# Reshaping a Minibinder for an ArsR-Type Domain

The target is the HTH arsR-type domain-containing protein from Methanocorpusculaceae, in a sequence that may be one domain of it.

Target sequence: MTEQIFKALGDATRLRIVALLMQRELCVCEVMDCLDLSQPNASRHLTILKNAGVLSGRKQAQWAYYKISETFPEELYQYLSKTAPEIPGYAAAIERLHNSTAAEKCGCTHEEKKS

Starting binder, 79 residues: DDDDEDEAALEAMARELAREYGVDDDQVQVFLLIARFFAHVVLRRFGPEEEDEEERRERIFEMLFDLIEDEAEDLVEQQ

The predicted pose of the binder on its target:
Amino acid sequence: MTEQIFKALGDATRLRIVALLMQRELCVCEVMDCLDLSQPNASRHLTILKNAGVLSGRKQAQWAYYKISETFPEELYQYLSKTAPEIPGYAAAIERLHNSTAAEKCGCTHEEKKS
Amino acid sequence: DDDDEDEAALEAMARELAREYGVDDDQVQVFLLIARFFAHVVLRRFGPEEEDEEERRERIFEMLFDLIEDEAEDLVEQQ
């Protein structure tokens, strides 16, 4: 179990994905935009992280949303949160997230409009 | 403390292996962050109760080696 988390986090792209999701819940399109990933590549990484227990996913309408799992070990979360700025590409990814309009362009926004 | 010595040993190993496998220093920083987590949190809190410190160090090294090897394969595929 702990080895799964270690291997899942031992990829530069997956570590950047985790850093983004520590900011807020994101859909696949937002992850793709922030990190310049193809949909199959982004989905593969997100699935690996979910299967390792790092992320939880939910389906809302036709979109998949991801967040850091509530079962993710608290000590790991705190350690990663403190060290995330050391991840290569962290600042650029966070800046892209803050400026991102990918959810609106992709249509993976909230479903509040139609109740 | 012995935790500081373990971190230094892991860092030295990771950098040597990364050079042997052609992994960039930026990507090594990612692996070191995860290796530090493994050493400080996982092995202290979740390590097998029967393992020695030497066996735990060997497991950390093997895990780190696997990560560096996987990254080297990804870099080759991208180039």

Every structure and ranking here was computed by a prediction model, and none was measured in a laboratory.

Candidate 1. Q78N shortened a side chain near the end of the binder's helix 3, keeping its amide. In the starting design, the first incumbent, Gln78 had no steady contact with the target. The candidate ranked level with the incumbent, which stayed in place. Asn78 made no steady contact either, so a small change of length here probably had little to act on.

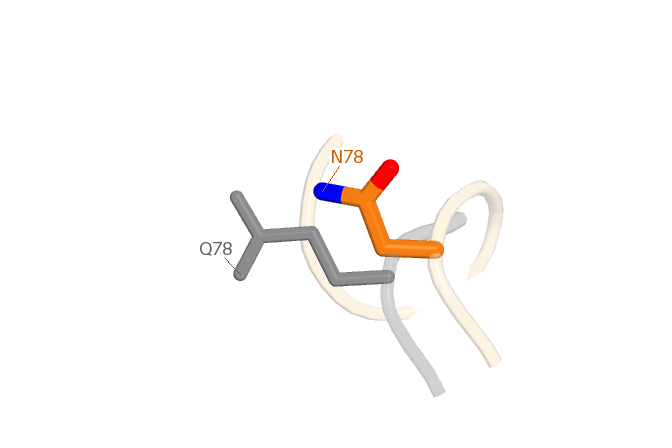
Close-up of Q78N, the old binder laid onto the new pose, with the old side chain gray and the new one orange; target residues are blue in these views, but none is close enough to be drawn. Only one of the repeated predictions is pictured each time, with dashes for its possible hydrogen bonds; the text counts only contacts that most of the models share.

Candidate 2. Two replacements in the binder's helix 2 came together, F31I and V42K. Phe31 had packed against the target's Gly10, and Val42 against its Thr2. The pair made no clear difference to the ranking, and the incumbent was kept. Neither Ile31 nor Lys42 held a steady contact, and the binder's Arg45 lost its salt bridge with the target's Glu75. The side chain of Gln27, however, gained a hydrogen bond to the backbone of Gly10, which may have offset part of the loss.

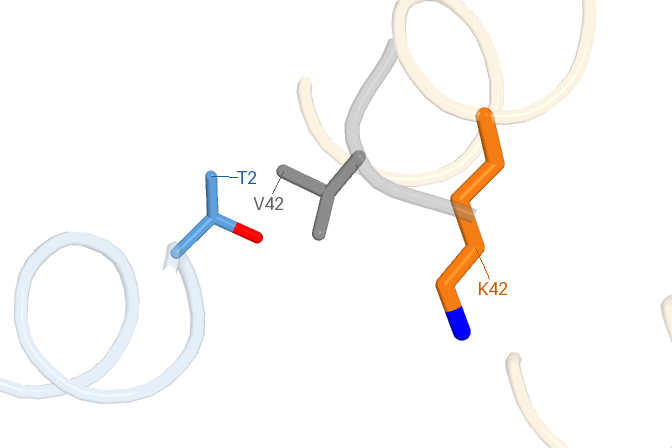
Close-up of V42K, with the target's Thr2 drawn.

Candidate 3. F31Q put a polar amide where the binder's Phe31 had packed on Gly10, in the first half of helix 2. This candidate ranked higher than the incumbent and replaced it, so Gln31 was carried forward. Gln31 itself only grazed Gly10, but nearby Val30 now packed on Gly10 and Asp11, and Asp26 formed a salt bridge with the target's Arg16. Packing on Thr2 by Val42 and Phe46 was lost. A likely reason is polarity: glycine offers little besides backbone, which suits an amide better than an aromatic ring.

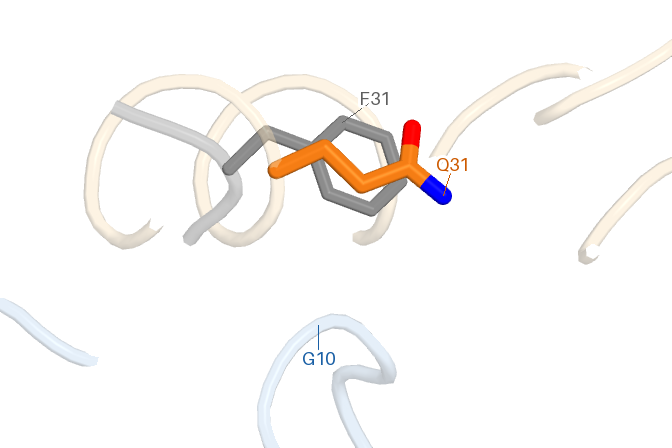
Close-up of F31Q, with the target's Gly10 drawn.

Candidate 4. D26E and Q29N were made together near the start of helix 2. The binder's Asp26 had paired with the target's Arg16 and leaned on Pro88, and Gln29 had also rested on Pro88. The candidate ranked lower and was set aside. Glu26 kept both of its predecessor's contacts, whereas Asn29 lost hold of Pro88. The shorter side chain at position 29 is therefore the likelier weakness, though the two replacements were not tested apart.

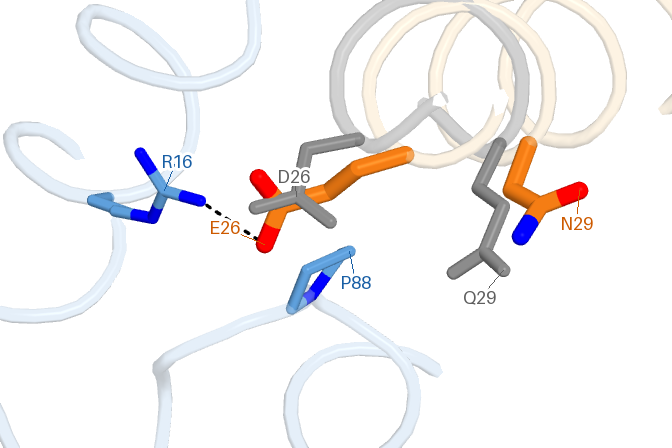
Close-up of D26E and Q29N, with the target's Arg16 and Pro88 drawn.

Candidate 5. F37L, in the middle of helix 2, was joined by L67Y in helix 3. The binder's Phe37 had packed among the target's Phe6, Leu76, Tyr79 and Leu80, while Leu67 had covered Lys7 and Gly10. The pair was predicted to diminish binding greatly, and the incumbent stayed. The model could not settle on a clear placement, leaving no new contacts to compare. Leucine is smaller than phenylalanine and lacks its ring, which may have cost packing at position 37, but the share of each replacement is unknown.

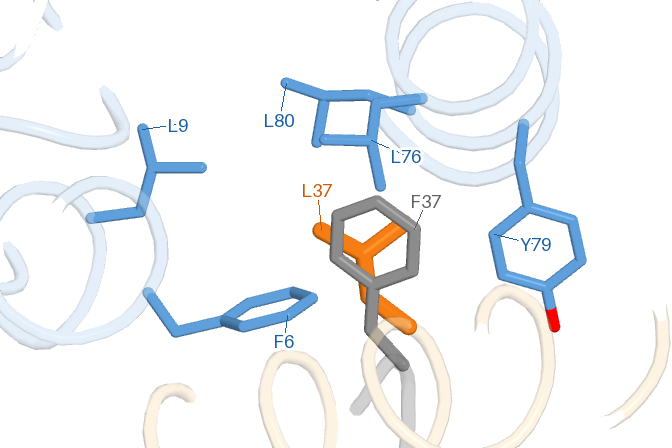
Close-up of F37L, with the target's Phe6, Leu9, Leu76, Tyr79 and Leu80 drawn.

Candidate 6. E51L, in the loop between helices 2 and 3, was paired with D74F in helix 3. Each exchanged an acid for a greasy side chain, and neither acid had held a steady contact with the target. The pair ranked higher, and both replacements were carried into the new incumbent. Leu51 and Phe74 still made no steady contact, while Val41 now packed on the target's Tyr79 and Val42 on its Phe6. These shifts lay away from the replaced residues, so the contacts do not explain the gain.

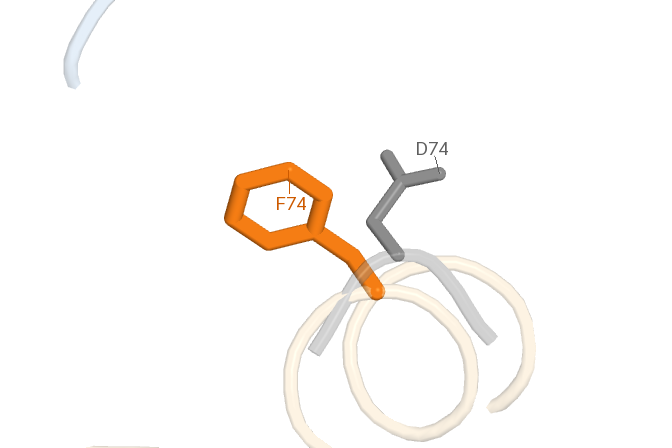
Close-up of D74F, with no target residue close enough to be drawn.

Candidate 7. F38Y and H40R changed neighboring parts of helix 2. The binder's Phe38 had packed on the target's Glu3 and Phe6, and His40 on Tyr79. The candidate came out about even, so neither replacement was kept. Tyr38 still packed on Phe6 and added a hydrogen bond to Glu3, and Arg40 still covered Tyr79. Elsewhere, Asp70 took over from Asp66 in a salt bridge with the target's Lys7, and Leu67 lost Gly10. Similar contacts with modest trades fit an even result.

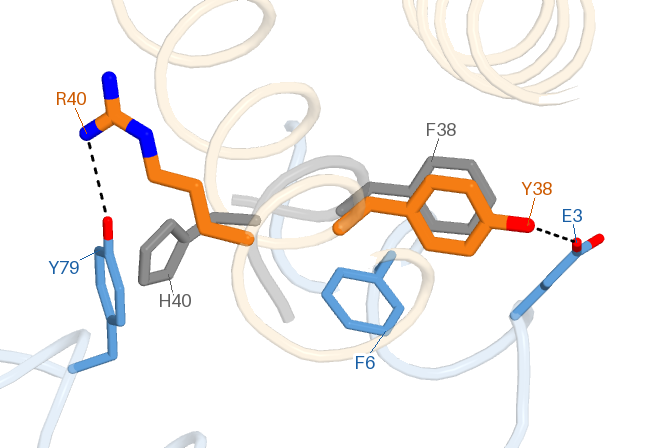
Close-up of F38Y and H40R, with the target's Glu3, Phe6 and Tyr79 drawn.

Candidate 8. R59F swapped a positive side chain for an aromatic one early in helix 3. Arg59 had bridged to the target's Glu3 in the starting design but held no steady contact in the incumbent. The replacement ranked lower and was not adopted. Phe59 found no steady contact, Asp66 lost its salt bridge with Lys7 and sat close to the like-charged Glu3, and Leu67 lost Gly10. Loss of positive charge near an acidic target residue is a plausible cause.

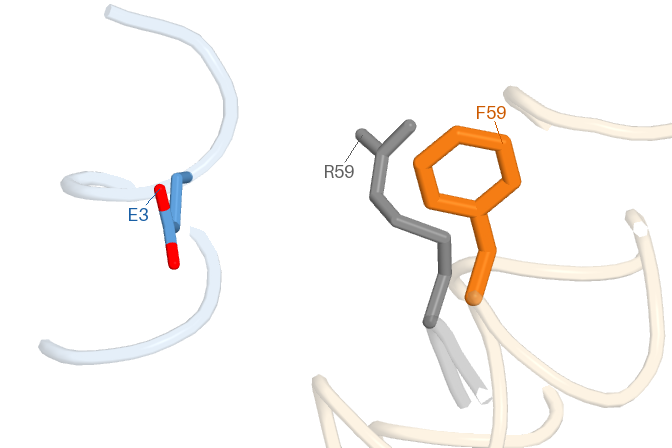
Close-up of R59F, with the target's Glu3 drawn.

Candidate 9. Q27N, near the start of helix 2, came with D70A in helix 3. The binder's Gln27 had hydrogen-bonded to the target's Asp11 and to the backbone of Ala12, packing on both residues, while Asp70 had only skimmed Lys7. The pair was predicted to boost binding by a large margin and became the incumbent. Asn27 kept its bond to the Ala12 backbone, and Ala70 made no steady contact. The side chain of Gln31 now bonded to the backbone of Gly10, and Phe37 reached Thr83, but Phe37 lost Phe6 and Asp66 lost its salt bridge with Lys7. With contacts both won and lost, the size of the gain is not fully explained, nor can it be assigned to either replacement.

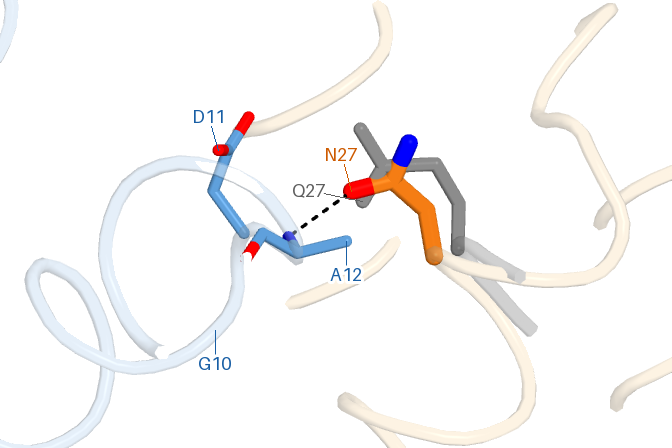
Close-up of Q27N, with the target's Gly10, Asp11 and Ala12 drawn.

Candidate 10. H40W in helix 2 was combined with L67Q in helix 3. The binder's His40 had packed on the target's Tyr79 and Leu67 on Lys7. The candidate ranked far lower, and the incumbent held. No clear placement emerged, so there were no contacts to read. Tryptophan is much bulkier than histidine, and glutamine is polar where leucine is greasy. Either change could have disturbed the fit, and nothing here separates them.

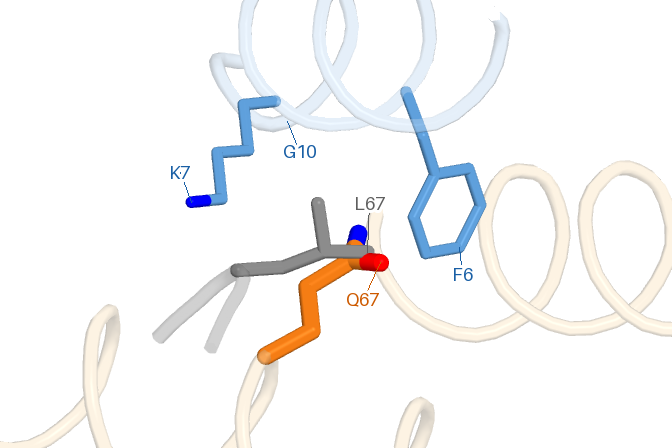
Close-up of L67Q, with the target's Phe6, Lys7 and Gly10 drawn.

Candidate 11. F38L in helix 2 and M63N in helix 3 both altered side chains beside the target's Phe6. Phe38 had packed on that ring, and Met63 on both it and Glu3. Together they were predicted to weaken binding severely, and neither was retained. The model again gave no clear placement. The pair removed a ring and a greasy side chain around Phe6, a plausible loss of packing, though the blame cannot be divided.

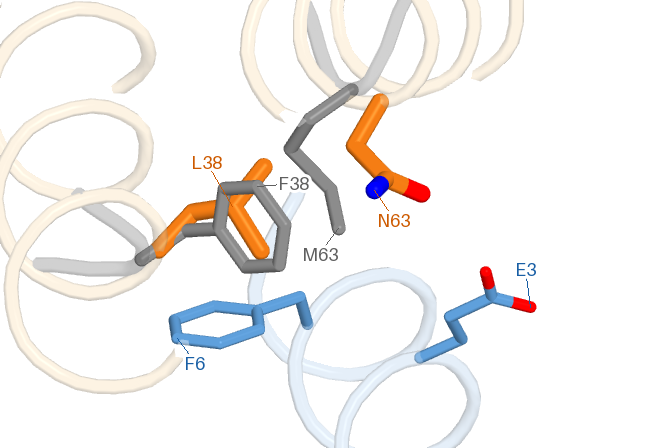
Close-up of F38L and M63N, with the target's Glu3 and Phe6 drawn.

Candidate 12. R59K returned to the early part of helix 3 and exchanged one positive side chain for another. Arg59 still had no steady contact in the incumbent. The ranking hardly moved, and arginine stayed. Lys59 made no steady contact either. Since the charge was preserved, this agrees with the idea that charge matters more here than the exact side chain.

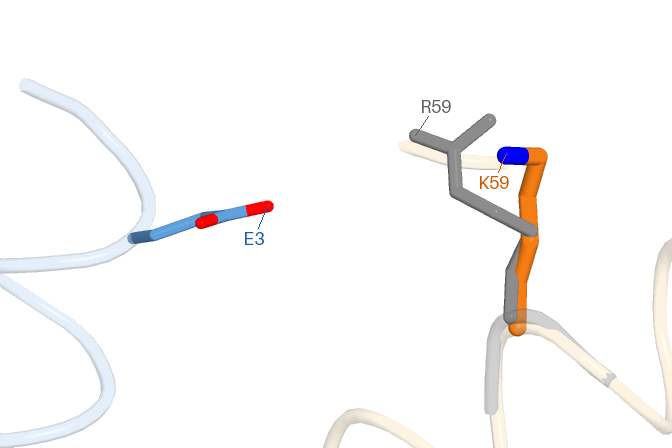
Close-up of R59K, with the target's Glu3 drawn.

Candidate 13. F38Y was tried again in helix 2, now with E71M in helix 3. The binder's Phe38 had packed on the target's Phe6, while Glu71 had lain against Asp11, acid beside acid. The candidate ranked higher, and both replacements entered the new incumbent. Tyr38 kept its place on Phe6, and Met71 packed on Phe6 and Gly10. The backbone of Leu33 gained a hydrogen bond to Tyr79, and Phe37 reached Met1, although Val30 lost Pro88. Relief from the repulsion between acids is a likely contributor, but the pair was not separated.

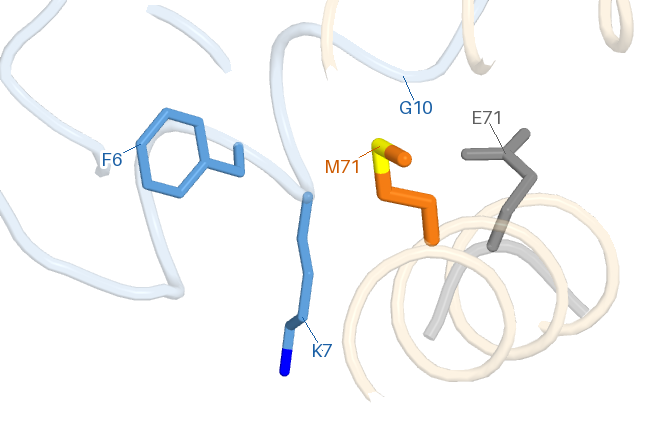
Close-up of E71M, the old binder laid onto the new pose, with the target's Phe6, Lys7 and Gly10 drawn.

Candidate 14. A14V in helix 1 accompanied L33I in helix 2. Ala14 had no steady contact, whereas Leu33 packed on the target's Glu86 and Ile87, and its backbone hydrogen-bonded to Tyr79. The candidate matched the incumbent, which was retained. Val14 stayed out of contact. Ile33 kept all that leucine had done and also packed on Tyr79, as might be expected of two greasy side chains of equal size.

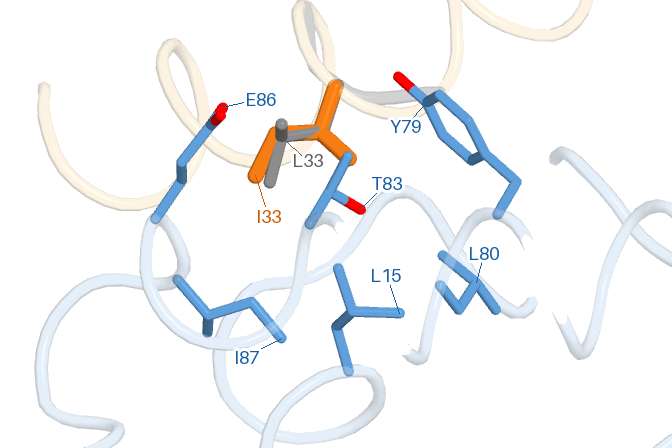
Close-up of L33I, with the target's Leu15, Tyr79, Leu80, Thr83, Glu86 and Ile87 drawn.

Candidate 15. V30A in helix 2 and L75V in helix 3 each trimmed a greasy side chain. The binder's Val30 had packed on the target's Gly10, Asp11, Ala12 and Leu15, and Leu75 on Asp11. The result ranked far lower and was rejected. Ala30 kept only Ala12, and Val75 lost Asp11. Leu33's backbone bond to Tyr79 also disappeared, while Tyr38 gained a hydrogen bond to Glu3. Lost bulk is the probable problem, without showing which position mattered more.

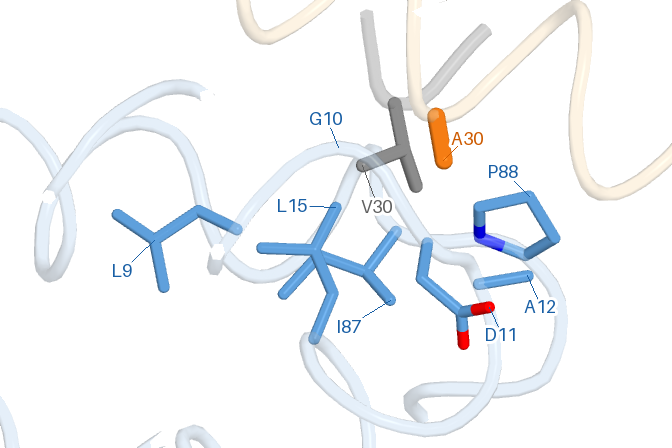
Close-up of V30A, with the target's Leu9, Gly10, Asp11, Ala12, Leu15, Ile87 and Pro88 drawn.

Candidate 16. E20R reversed a charge in helix 1, and L33I was repeated in helix 2. Glu20 had touched nothing on the target steadily; Leu33 had the packing and backbone bond described above. No clear change in rank followed, and the incumbent remained. Arg20 also stayed out of contact, and Ile33 again preserved leucine's contacts while adding Tyr79. The close likeness of leucine and isoleucine probably accounts for the tolerance at position 33.

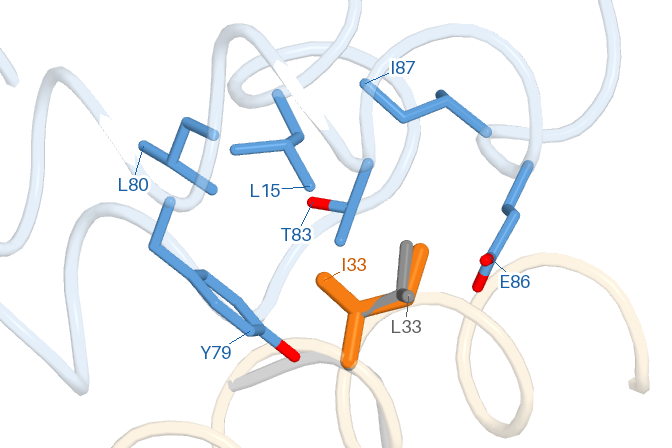
Close-up of L33I beside E20R, with the target's Leu15, Tyr79, Leu80, Thr83, Glu86 and Ile87 drawn.

Candidate 17. D24S replaced an acid with a small polar residue in the loop before helix 2. Asp24 had no steady contact with the target. The candidate was on a par with the incumbent, and aspartate was kept. Ser24 made no steady contact, which fits a position with little direct part in the interface.

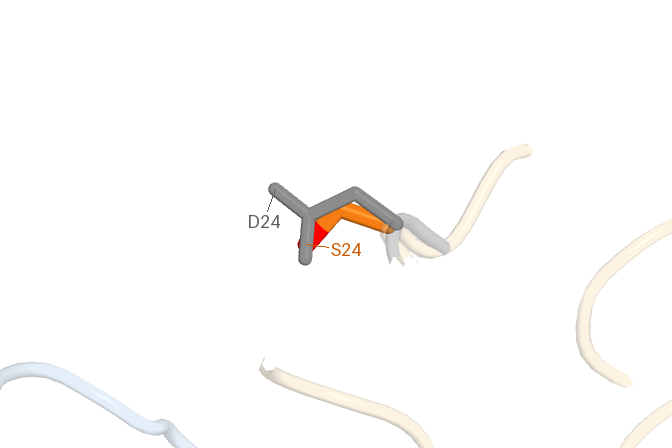
Close-up of D24S, with no target residue close enough to be drawn.

Candidate 18. V30A was tried once more in helix 2, this time with A70D in helix 3. Val30 had the same broad packing as before, and Ala70 lay against the target's Glu3 and Lys7. The pair was predicted to diminish binding greatly and was discarded. Ala30 again kept only Ala12. Asp70 formed a salt bridge with Lys7, yet Leu33's backbone bond to Tyr79 was lost. The lost bulk at position 30 is a likely cause, but the acid at position 70 may have contributed.

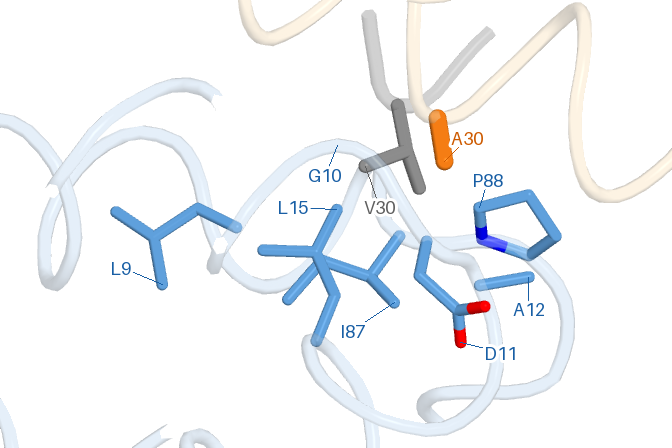
Close-up of V30A, with the target's Leu9, Gly10, Asp11, Ala12, Leu15, Ile87 and Pro88 drawn.

The overall best was candidate 13, which ranked far above the starting design. It carried Q27N, F31Q, F38Y, E51L, D70A, E71M and D74F.

Final binder sequence: DDDDEDEAALEAMARELAREYGVDDDNVQVQLLIARFYAHVVLRRFGPEELDEEERRERIFEMLFDLIEAMAEFLVEQQ

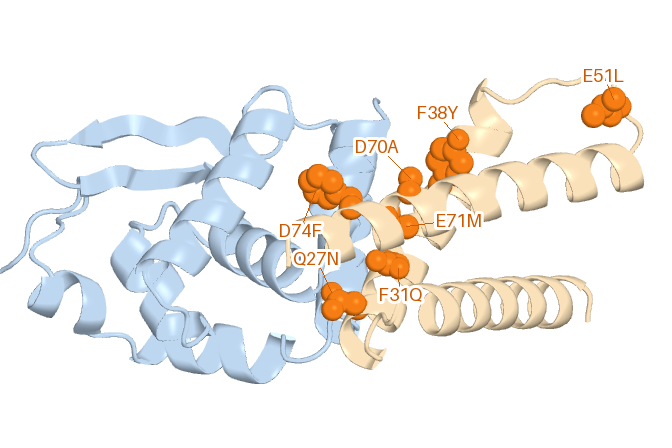
The whole final complex, with the target pale blue, the binder pale orange and the side chains that differ from the start shown as orange spheres.

What this target wants from a binder

The predictions favor a greasy face on helix 2. Val30 should keep its bulk against Gly10, Asp11, Ala12 and Leu15: both candidates with alanine there ranked far lower, though each carried a second replacement. Position 33 accepts leucine or isoleucine. Phenylalanine at 37 suits the surface around Phe6, Leu76 and Tyr79, and an aromatic residue, phenylalanine or tyrosine, suits position 38 beside Phe6. Leucine at either 37 or 38 appeared only in poor pairs, so those warnings are provisional.

Polar side chains have a place where the target exposes backbone. Asn27 bonds to the backbone of Ala12 and Gln31 to that of Gly10. At the edges, Asp26 pairs with Arg16, Arg45 pairs with Glu75, and Gln29 reaches Pro88.

On helix 3, the predictions favor methionine at 63 and leucine at 67, whose replacements all came in poor pairs. They also favor methionine over an acid at 71, near Asp11, and alanine at 70, though partner replacements blur both cases. Phe74 packs on Lys7 and Ile48 in the final model. Position 59 gives the cleanest lesson, because each replacement was tested alone: lysine matched arginine, while phenylalanine ranked lower. A positive charge is favored there.

The things to avoid are trimmed side chains at position 30, acids facing Asp11, and loss of positive charge at 59. Replacements at positions 14, 20, 24 and 78, away from steady contact when tried, changed little.